Engineering a nanobody against a glutathione S-transferase domain protein

A lone phenylalanine is the only aromatic residue in the site studied here, which otherwise consists mainly of the N-terminal segment and a strand of mixed hydrophobic and charged residues. The target was a glutathione S-transferase domain protein from Cyanobacteriota.

Target sequence: MEAITMELLYRIAPVADVHAAKAQGYFESADLAAEGFIHCSFLHQVIGVSRRHYAGQQGLVLFSIDPAAVDCEIRVENTSGGTELYPHIYGRVPWAAVKQVYEDTYDQAGMFTLPVELR

Starting nanobody: QVQLQESGGGLVQAGGSLRLSCAASGRTVRDLFVGWFRQAPGKEREFVAAIVARVRMTYDADSVKGRFAISRDNAKNTVYLQMNSLKPEDTAVYYCAAATKYKGLVSDSDYDYWGQGTQVTVSS

Co-folded model of the target and the binder:
């Protein structure tokens, strides 16, 4: 079967939540419970999301998600009133869909930054 | 060699619903990137919605969010556009388009194959 190249999805999360997801076999989050979907980003959107929604927080990691391994609906949409469309996952993310967890997510000033591999 | 045929257009009153169909031949819709576009008189063709090959991933234009839903039925080799809460400004010719390779999803130039279009007219 010929592979279809798609952009990966990215999620910022507390390291404890990622550890729990690995142990239980799926990732879920408070936004899934409250809004019905998990907020995700494309790579170029990660830093902006970190500034708007995670400012001042520590202990955050970044993980990538293969959309082809997600078993629920993904909608790329605008629900925030801004100018960009963001990927939203309407269900929990199977751990099998998580491609890589990045823990080198802070610079020397303590600001969230892209892991070296993703620059 | 992908052929696309739209159907399901027509006249509908504001607030009503309509479902457009895009029947494909030459390739399975499972393996196609399929988009819906529309063009109102005197306006440029604009993106409406798209569905990704092999993945349950869809894109929706802001102008139709919450009202339109794109879907795929692999058994019938058909992509649908469900249109709810229709407004007079939804009046347009609706086109389905397809690509066999990913080039983007929201621009006309992202698609290689086009249907002939189906007219949707929403009366007040």
């Amino acid at each position: 079967m010929e592979a279809i190249t798609m952009e990966l999805l990215y999620r910022i999360a507390p390291v404890a939540d990622v550890h729990a997801a690995k142990a239980q076999g799926y990732f879920e989050s408070a936004d899934l419970a409250a809004e019905g979907f998990i907020h995700c980003s494309f790579l170029h959107q990660v830093i902006g999301v970190s500034r708007r929604h995670y400012a001042g927080q520590q202990g955050l990691v970044l993980f990538s998600i293969d959309p082809a391994a997600v078993d629920c609906e993904i909608r790329v949409e605008n629900t925030s009133g801004g100018t960009e469309l963001y990927p939203h996952i309407y269900g929990r993310v199977p751990w099998a869909a998580v491609k890589q967890v990045y823990e080198d997510t802070y610079d020397q000033a303590g600001m969230f930054t892209l892991p070296v591999e993703l620059r | 060699q992908v052929q696309l045929q739209e159907s399901g257009g027509g006249l509908v009153q504001a607030g009503g619903s309509l479902r457009l169909s895009c029947a494909a031949s030459g390739r399975t819709v499972r393996d196609l990137f399929v988009g819906w576009f529309r063009q109102a008189p005197g306006k440029e063709r604009e993106f409406v919605a798209a569905i990704v090959a092999r993945v349950r991933m869809t894109y929706d234009a802001d102008s139709v969010k919450g009202r339109f839903a794109i879907s795929r039925d692999n058994a019938k080799n058909t992509v649908y556009l469900q249109m709810n809460s229709l407004k007079p400004e939804d009046t347009a010719v609706y086109y389905c388009a397809a690509a066999t390779k990913y080039k983007g999803l929201v621009s006309d130039s992202d698609y290689d194959y086009w249907g002939q279009g189906t007219q949707v007219t929403v009366s007040s």

Every structure, and every gain or loss of binding, was a computational estimate rather than a measurement. Numbering runs sequentially along each chain, not by an antibody scheme, and residues belong to the nanobody unless assigned to the target.

At the start, R56, T58 and D60 paired backbone to backbone with target I74 and V76, while F33, V52, A53, R54 and Y102 gathered around target I4 and M6. Each design was made from, and compared with, the best so far, called the template.

1. With F33Y and V55L, the modelled complex seemed far more loosely bound. F33 in CDR1 had rested against target I4, and V55 in CDR2 against target P67 and A68. Both mutations added bulk and may have crowded the interface, but no reliable binding geometry emerged, and neither could be blamed alone.

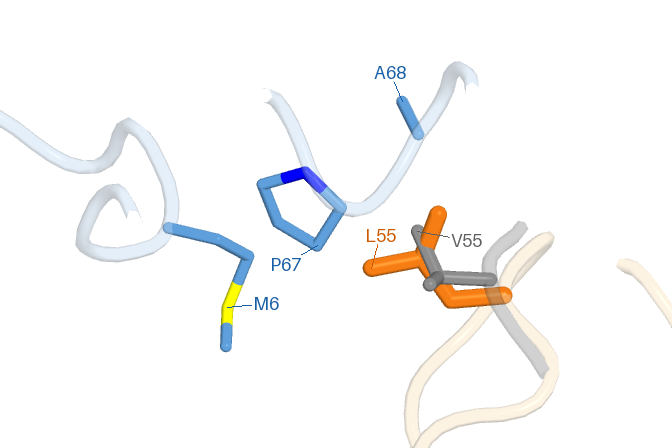
V55L beside target M6, P67 and A68, with the old side chain gray, the new one orange and target residues blue. Here and below, any dashes link polar atoms that lie close in one sampled model; some don't hold up in repeat predictions, and the text doesn't count them.

2. In the case of A53V, affinity for the target was expected to decrease. A53 in CDR2 had touched target I4, where a branched side chain may not have fitted. The variant could not be placed with confidence, so the starting nanobody remained the template.

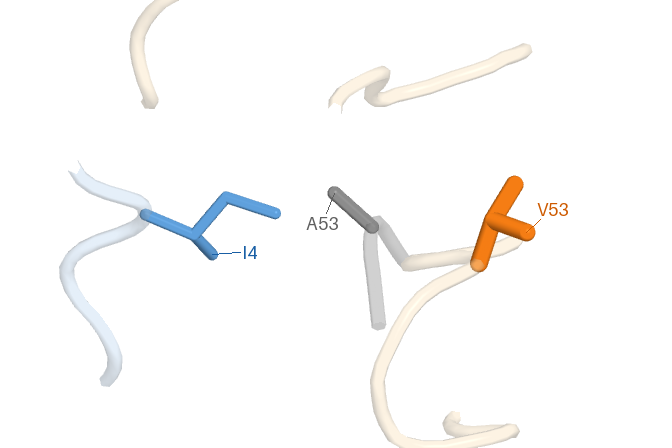
A53V beside target I4.

3. Our model estimated that F33H boosted binding. The smaller, more polar histidine only grazed target I4, against which phenylalanine had packed, while framework D62 gained contact with target N78. These contacts did not clearly explain the gain. H33 was carried forward.

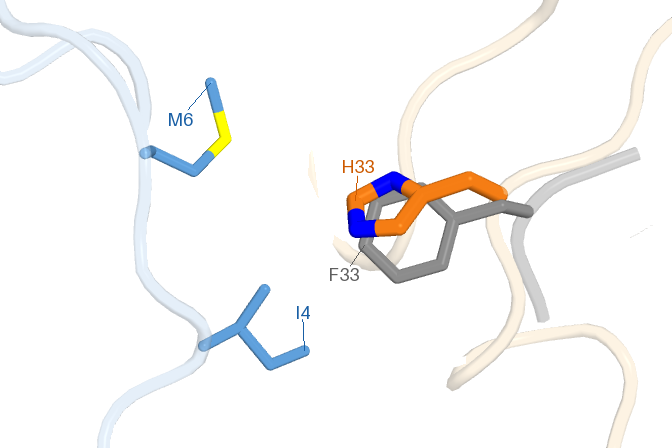
F33H near target I4 and M6.

4. Following V55G and V106I, predicted binding was greatly reduced. V55 had lain against target M6, P67 and A68, whereas V106 in CDR3 had scarcely reached target L85. Glycine removes hydrophobic surface and loosens the backbone, a plausible cause, but the mutations were not separated and the variant's placement was uncertain.

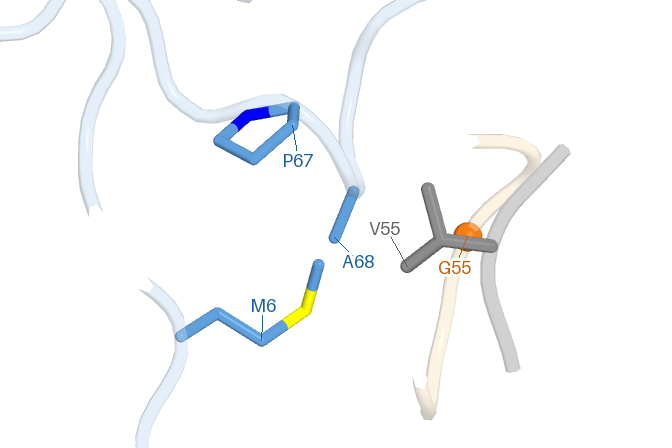
V55G among target M6, P67 and A68.

5. With T58Q and Y59F, the modelled complex seemed more tightly bound. In CDR2, Q58 kept the backbone hydrogen bonds to target I74 and V76. F59 still met target V76 and now reached target F42, the lone phenylalanine, suggesting that a ring without a hydroxyl suited this nonpolar patch. Y102 also gained a hydrogen bond to target E7. Both mutations entered the template.

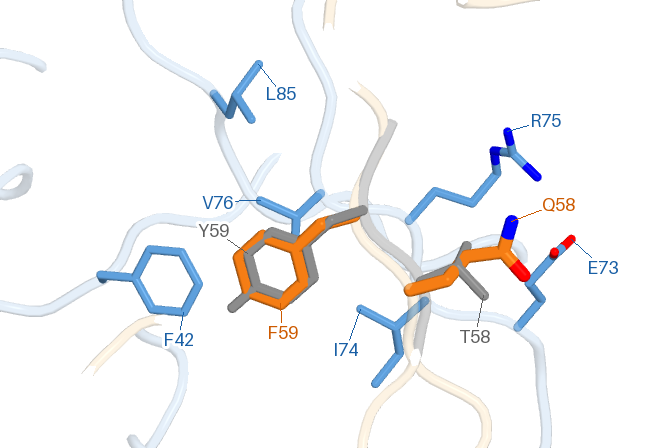
T58Q and Y59F with target F42, I74 and V76.

6. In the case of A53M, M57Q and Y102P, affinity was expected to fall sharply, and no dependable arrangement was found. A53 had met target I4, M57 had covered target M6, F42, I74 and V76, and Y102 had engaged target M6 and E7. Added bulk, an amide on a hydrophobic surface and a proline in CDR3 could each have contributed.

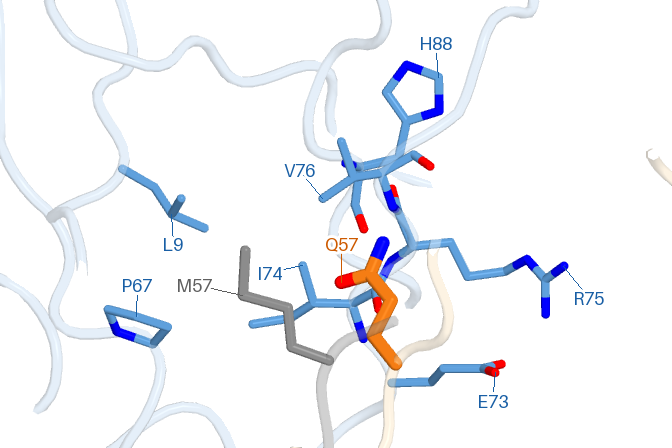
M57Q, laid onto the earlier design's pose, near target L9, I74 and V76.

7. Our model estimated that Q58L, F59Y and T100R greatly diminished binding. L58 kept the backbone pairing and touched target E73, and R100 in CDR3 formed a salt bridge with target E2, where threonine had made no lasting contact. However, Y59 lost target F42, V55 lost target P67, and Y102 lost its packing against target M6 and its hydrogen bond to target E7. The new contacts apparently did not compensate.

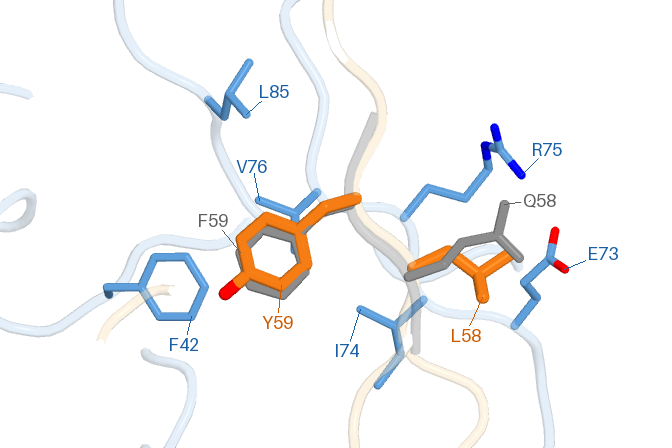
Q58L and F59Y with target F42, E73 and V76.

8. Following Y102L, computed binding was much reduced. Tyrosine had lain across target M6 and E7 and hydrogen-bonded to the latter. Leucine offers neither a flat ring nor a hydroxyl, so hydrophobicity alone seemed insufficient here, although the variant's structure was too uncertain to inspect.

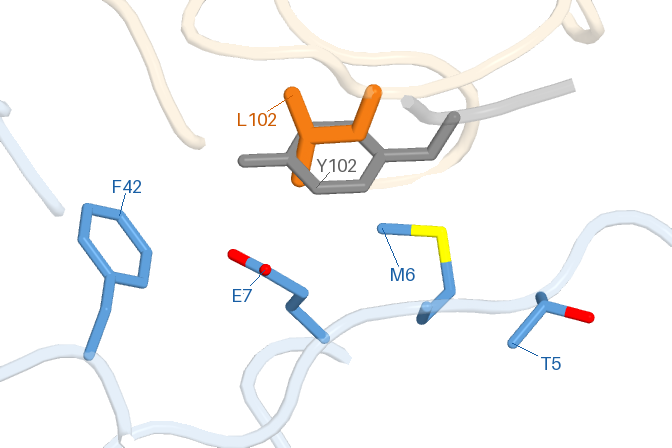
Y102L near target M6, E7 and F42.

9. With R30S, Y102W and S109G, the modelled complex seemed far more tightly bound. W102 spanned target M6, E7 and F42, lacking tyrosine's hydrogen bond but making a backbone one to target T5. R27 engaged target M1 and E2, and T100 hydrogen-bonded to target E2, although V55 left target P67. Positions 30 and 109 made no persistent contact before or after, so the broad indole was the likeliest contributor, though it was not tested alone. All three mutations entered the template.

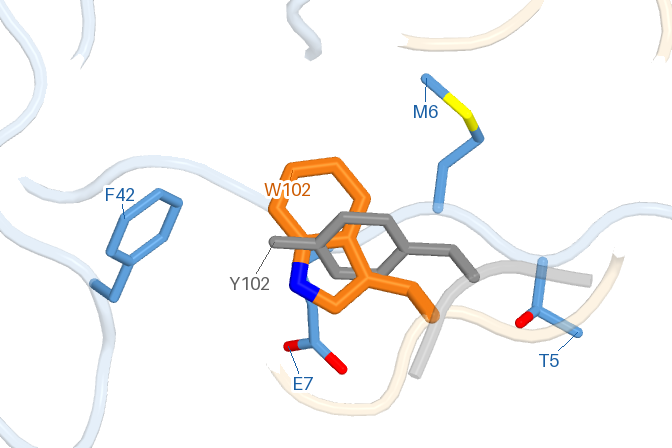
Y102W with target T5, M6, E7 and F42.

10. In the case of H33F, Q58T and W102Y, all reversions, affinity was expected to drop steeply. In the template, H33 had come to hydrogen-bond with the backbone of target T5, whereas F33 leaned on target I4 instead. T58 preserved the strand pairing, but Y102 held only target M6, and R27 and D31 lost their hold on the target's N-terminal segment. The contacts thus implicated positions 33 and 102 more than 58.

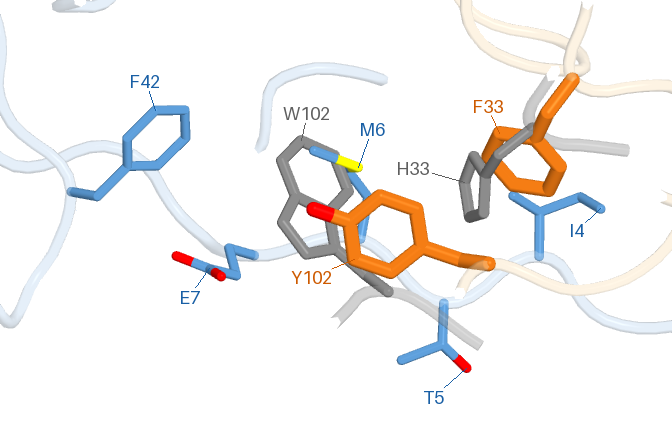
W102Y and H33F with target I4, T5, M6 and F42.

11. Our model estimated that K101Q and W102N strongly diminished binding. Either residue at 101 merely brushed target T5. N102 kept the backbone hydrogen bond to target T5 but gave up the packing against target M6, E7 and F42, and R27 lost target M1. This suggested that tryptophan's value lay largely in its ring surface.

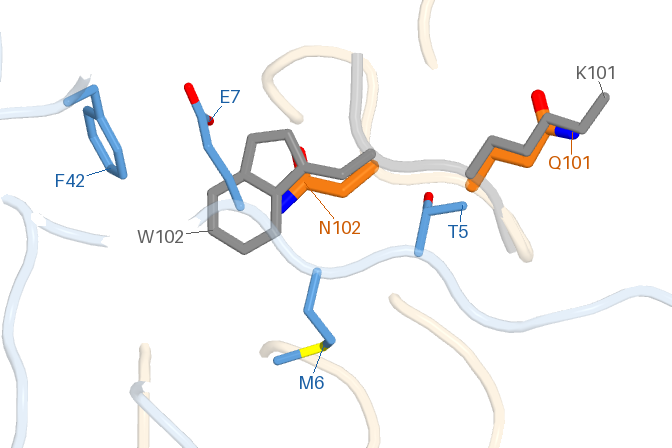
W102N and K101Q near target T5, M6, E7 and F42.

12. Following F59L, predicted binding was reduced. Leucine retained target V76 but no longer reached target F42. Since tyrosine had also missed that contact, the position appeared to favor a side chain that was both aromatic and wholly nonpolar.

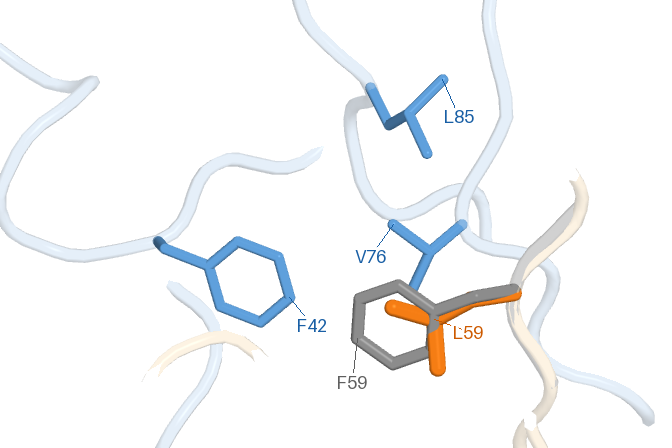
F59L beside target F42, V76 and L85.

13. With R27S, R54H and V55P, the modelled complex seemed much more loosely bound, and its geometry was unreliable. R27 had contacted target M1 and E2, R54 target I4, and V55 target M6 and A68. Shortening the arginines may have cost packing, and proline may have distorted CDR2, but these effects could not be separated.

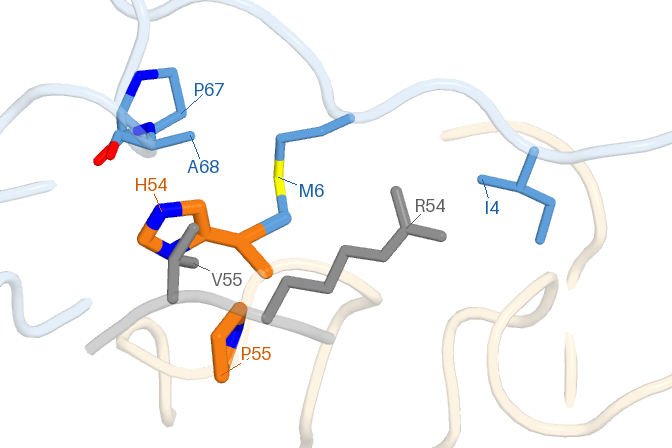
V55P and R54H near target I4, M6, P67 and A68.

14. In the case of R56H and T100R, affinity was expected to decrease greatly. H56 kept the backbone bond to target I74 but lost arginine's packing along target C72 and E73. R100 formed a salt bridge with target E2 at the expense of threonine's contacts, including a backbone bond to target T5. R27 also left target M1 and E2, and V52 left target M6. As in design 7, the added charge pair seemed a poor exchange.

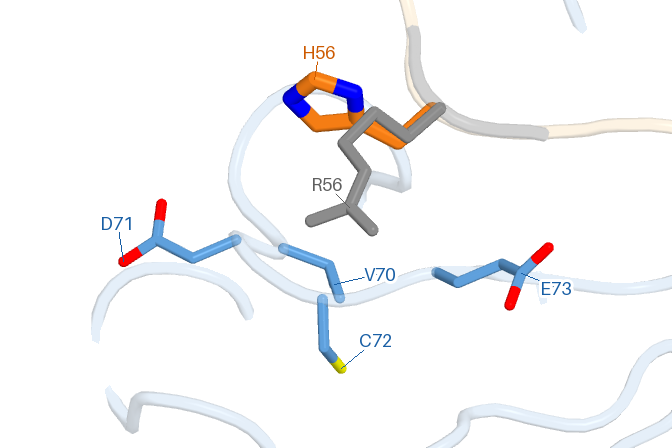
R56H beside target D71, C72 and E73.

15. Our model estimated that D31F, T100N and K101Y severely diminished binding. D31 had touched target I4, T100 had held target E2 and T5, and K101 had grazed the latter, yet none of the replacements made sustained contact. H33 lost its bond to target T5, and R27 traded its earlier contacts for a salt bridge with target E2. A new hydrogen bond from R56 to target D71 apparently could not offset this looser fit.

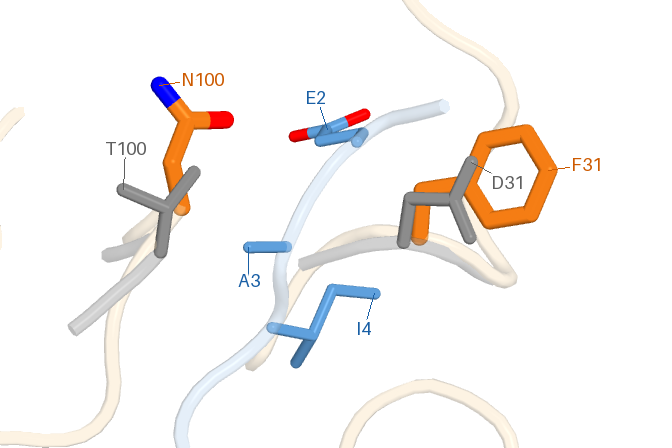
T100N and D31F near target E2, A3 and I4.

Design 9 was the best overall, with a confidently modelled interface and far stronger predicted binding than the start. It carried R30S, F33H, T58Q, Y59F, Y102W and S109G.

Final nanobody: QVQLQESGGGLVQAGGSLRLSCAASGRTVSDLHVGWFRQAPGKEREFVAAIVARVRMQFDADSVKGRFAISRDNAKNTVYLQMNSLKPEDTAVYYCAAATKWKGLVSDGDYDYWGQGTQVTVSS

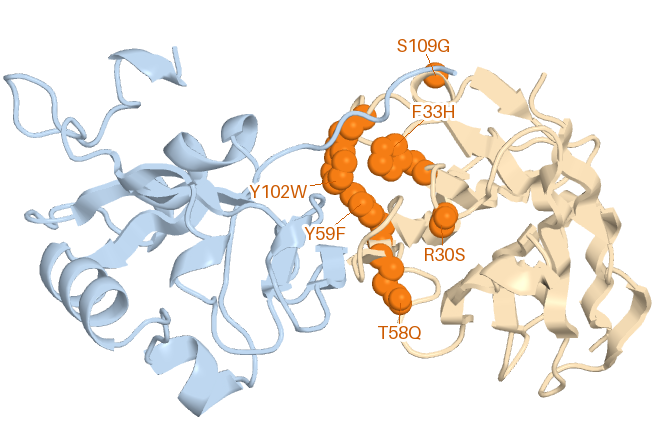
The final complex, with the target pale blue, the nanobody pale orange and side chains that differ from the start as orange spheres.

For this target, the predictions favored backbone pairing from positions 56, 58 and 60 to target I74 and V76, flanked by salt bridges from D60 to target R75 and from K65 to target E77. They favored hydrophobic cover for target F42, supplied by methionine at 57, phenylalanine at 59 and tryptophan at 102. Along the target's N-terminal segment, they favored the hydrogen-bonding residues R27, H33 and T100, with a small alanine at 53 and valine at 55.

The predictions argued most directly against valine at 53 and leucine at 59 or 102. Replacing V55 or T100 also fared poorly, although always alongside other mutations, and no new salt bridge to target E2 made up for the packing and hydrogen bonds lost with it.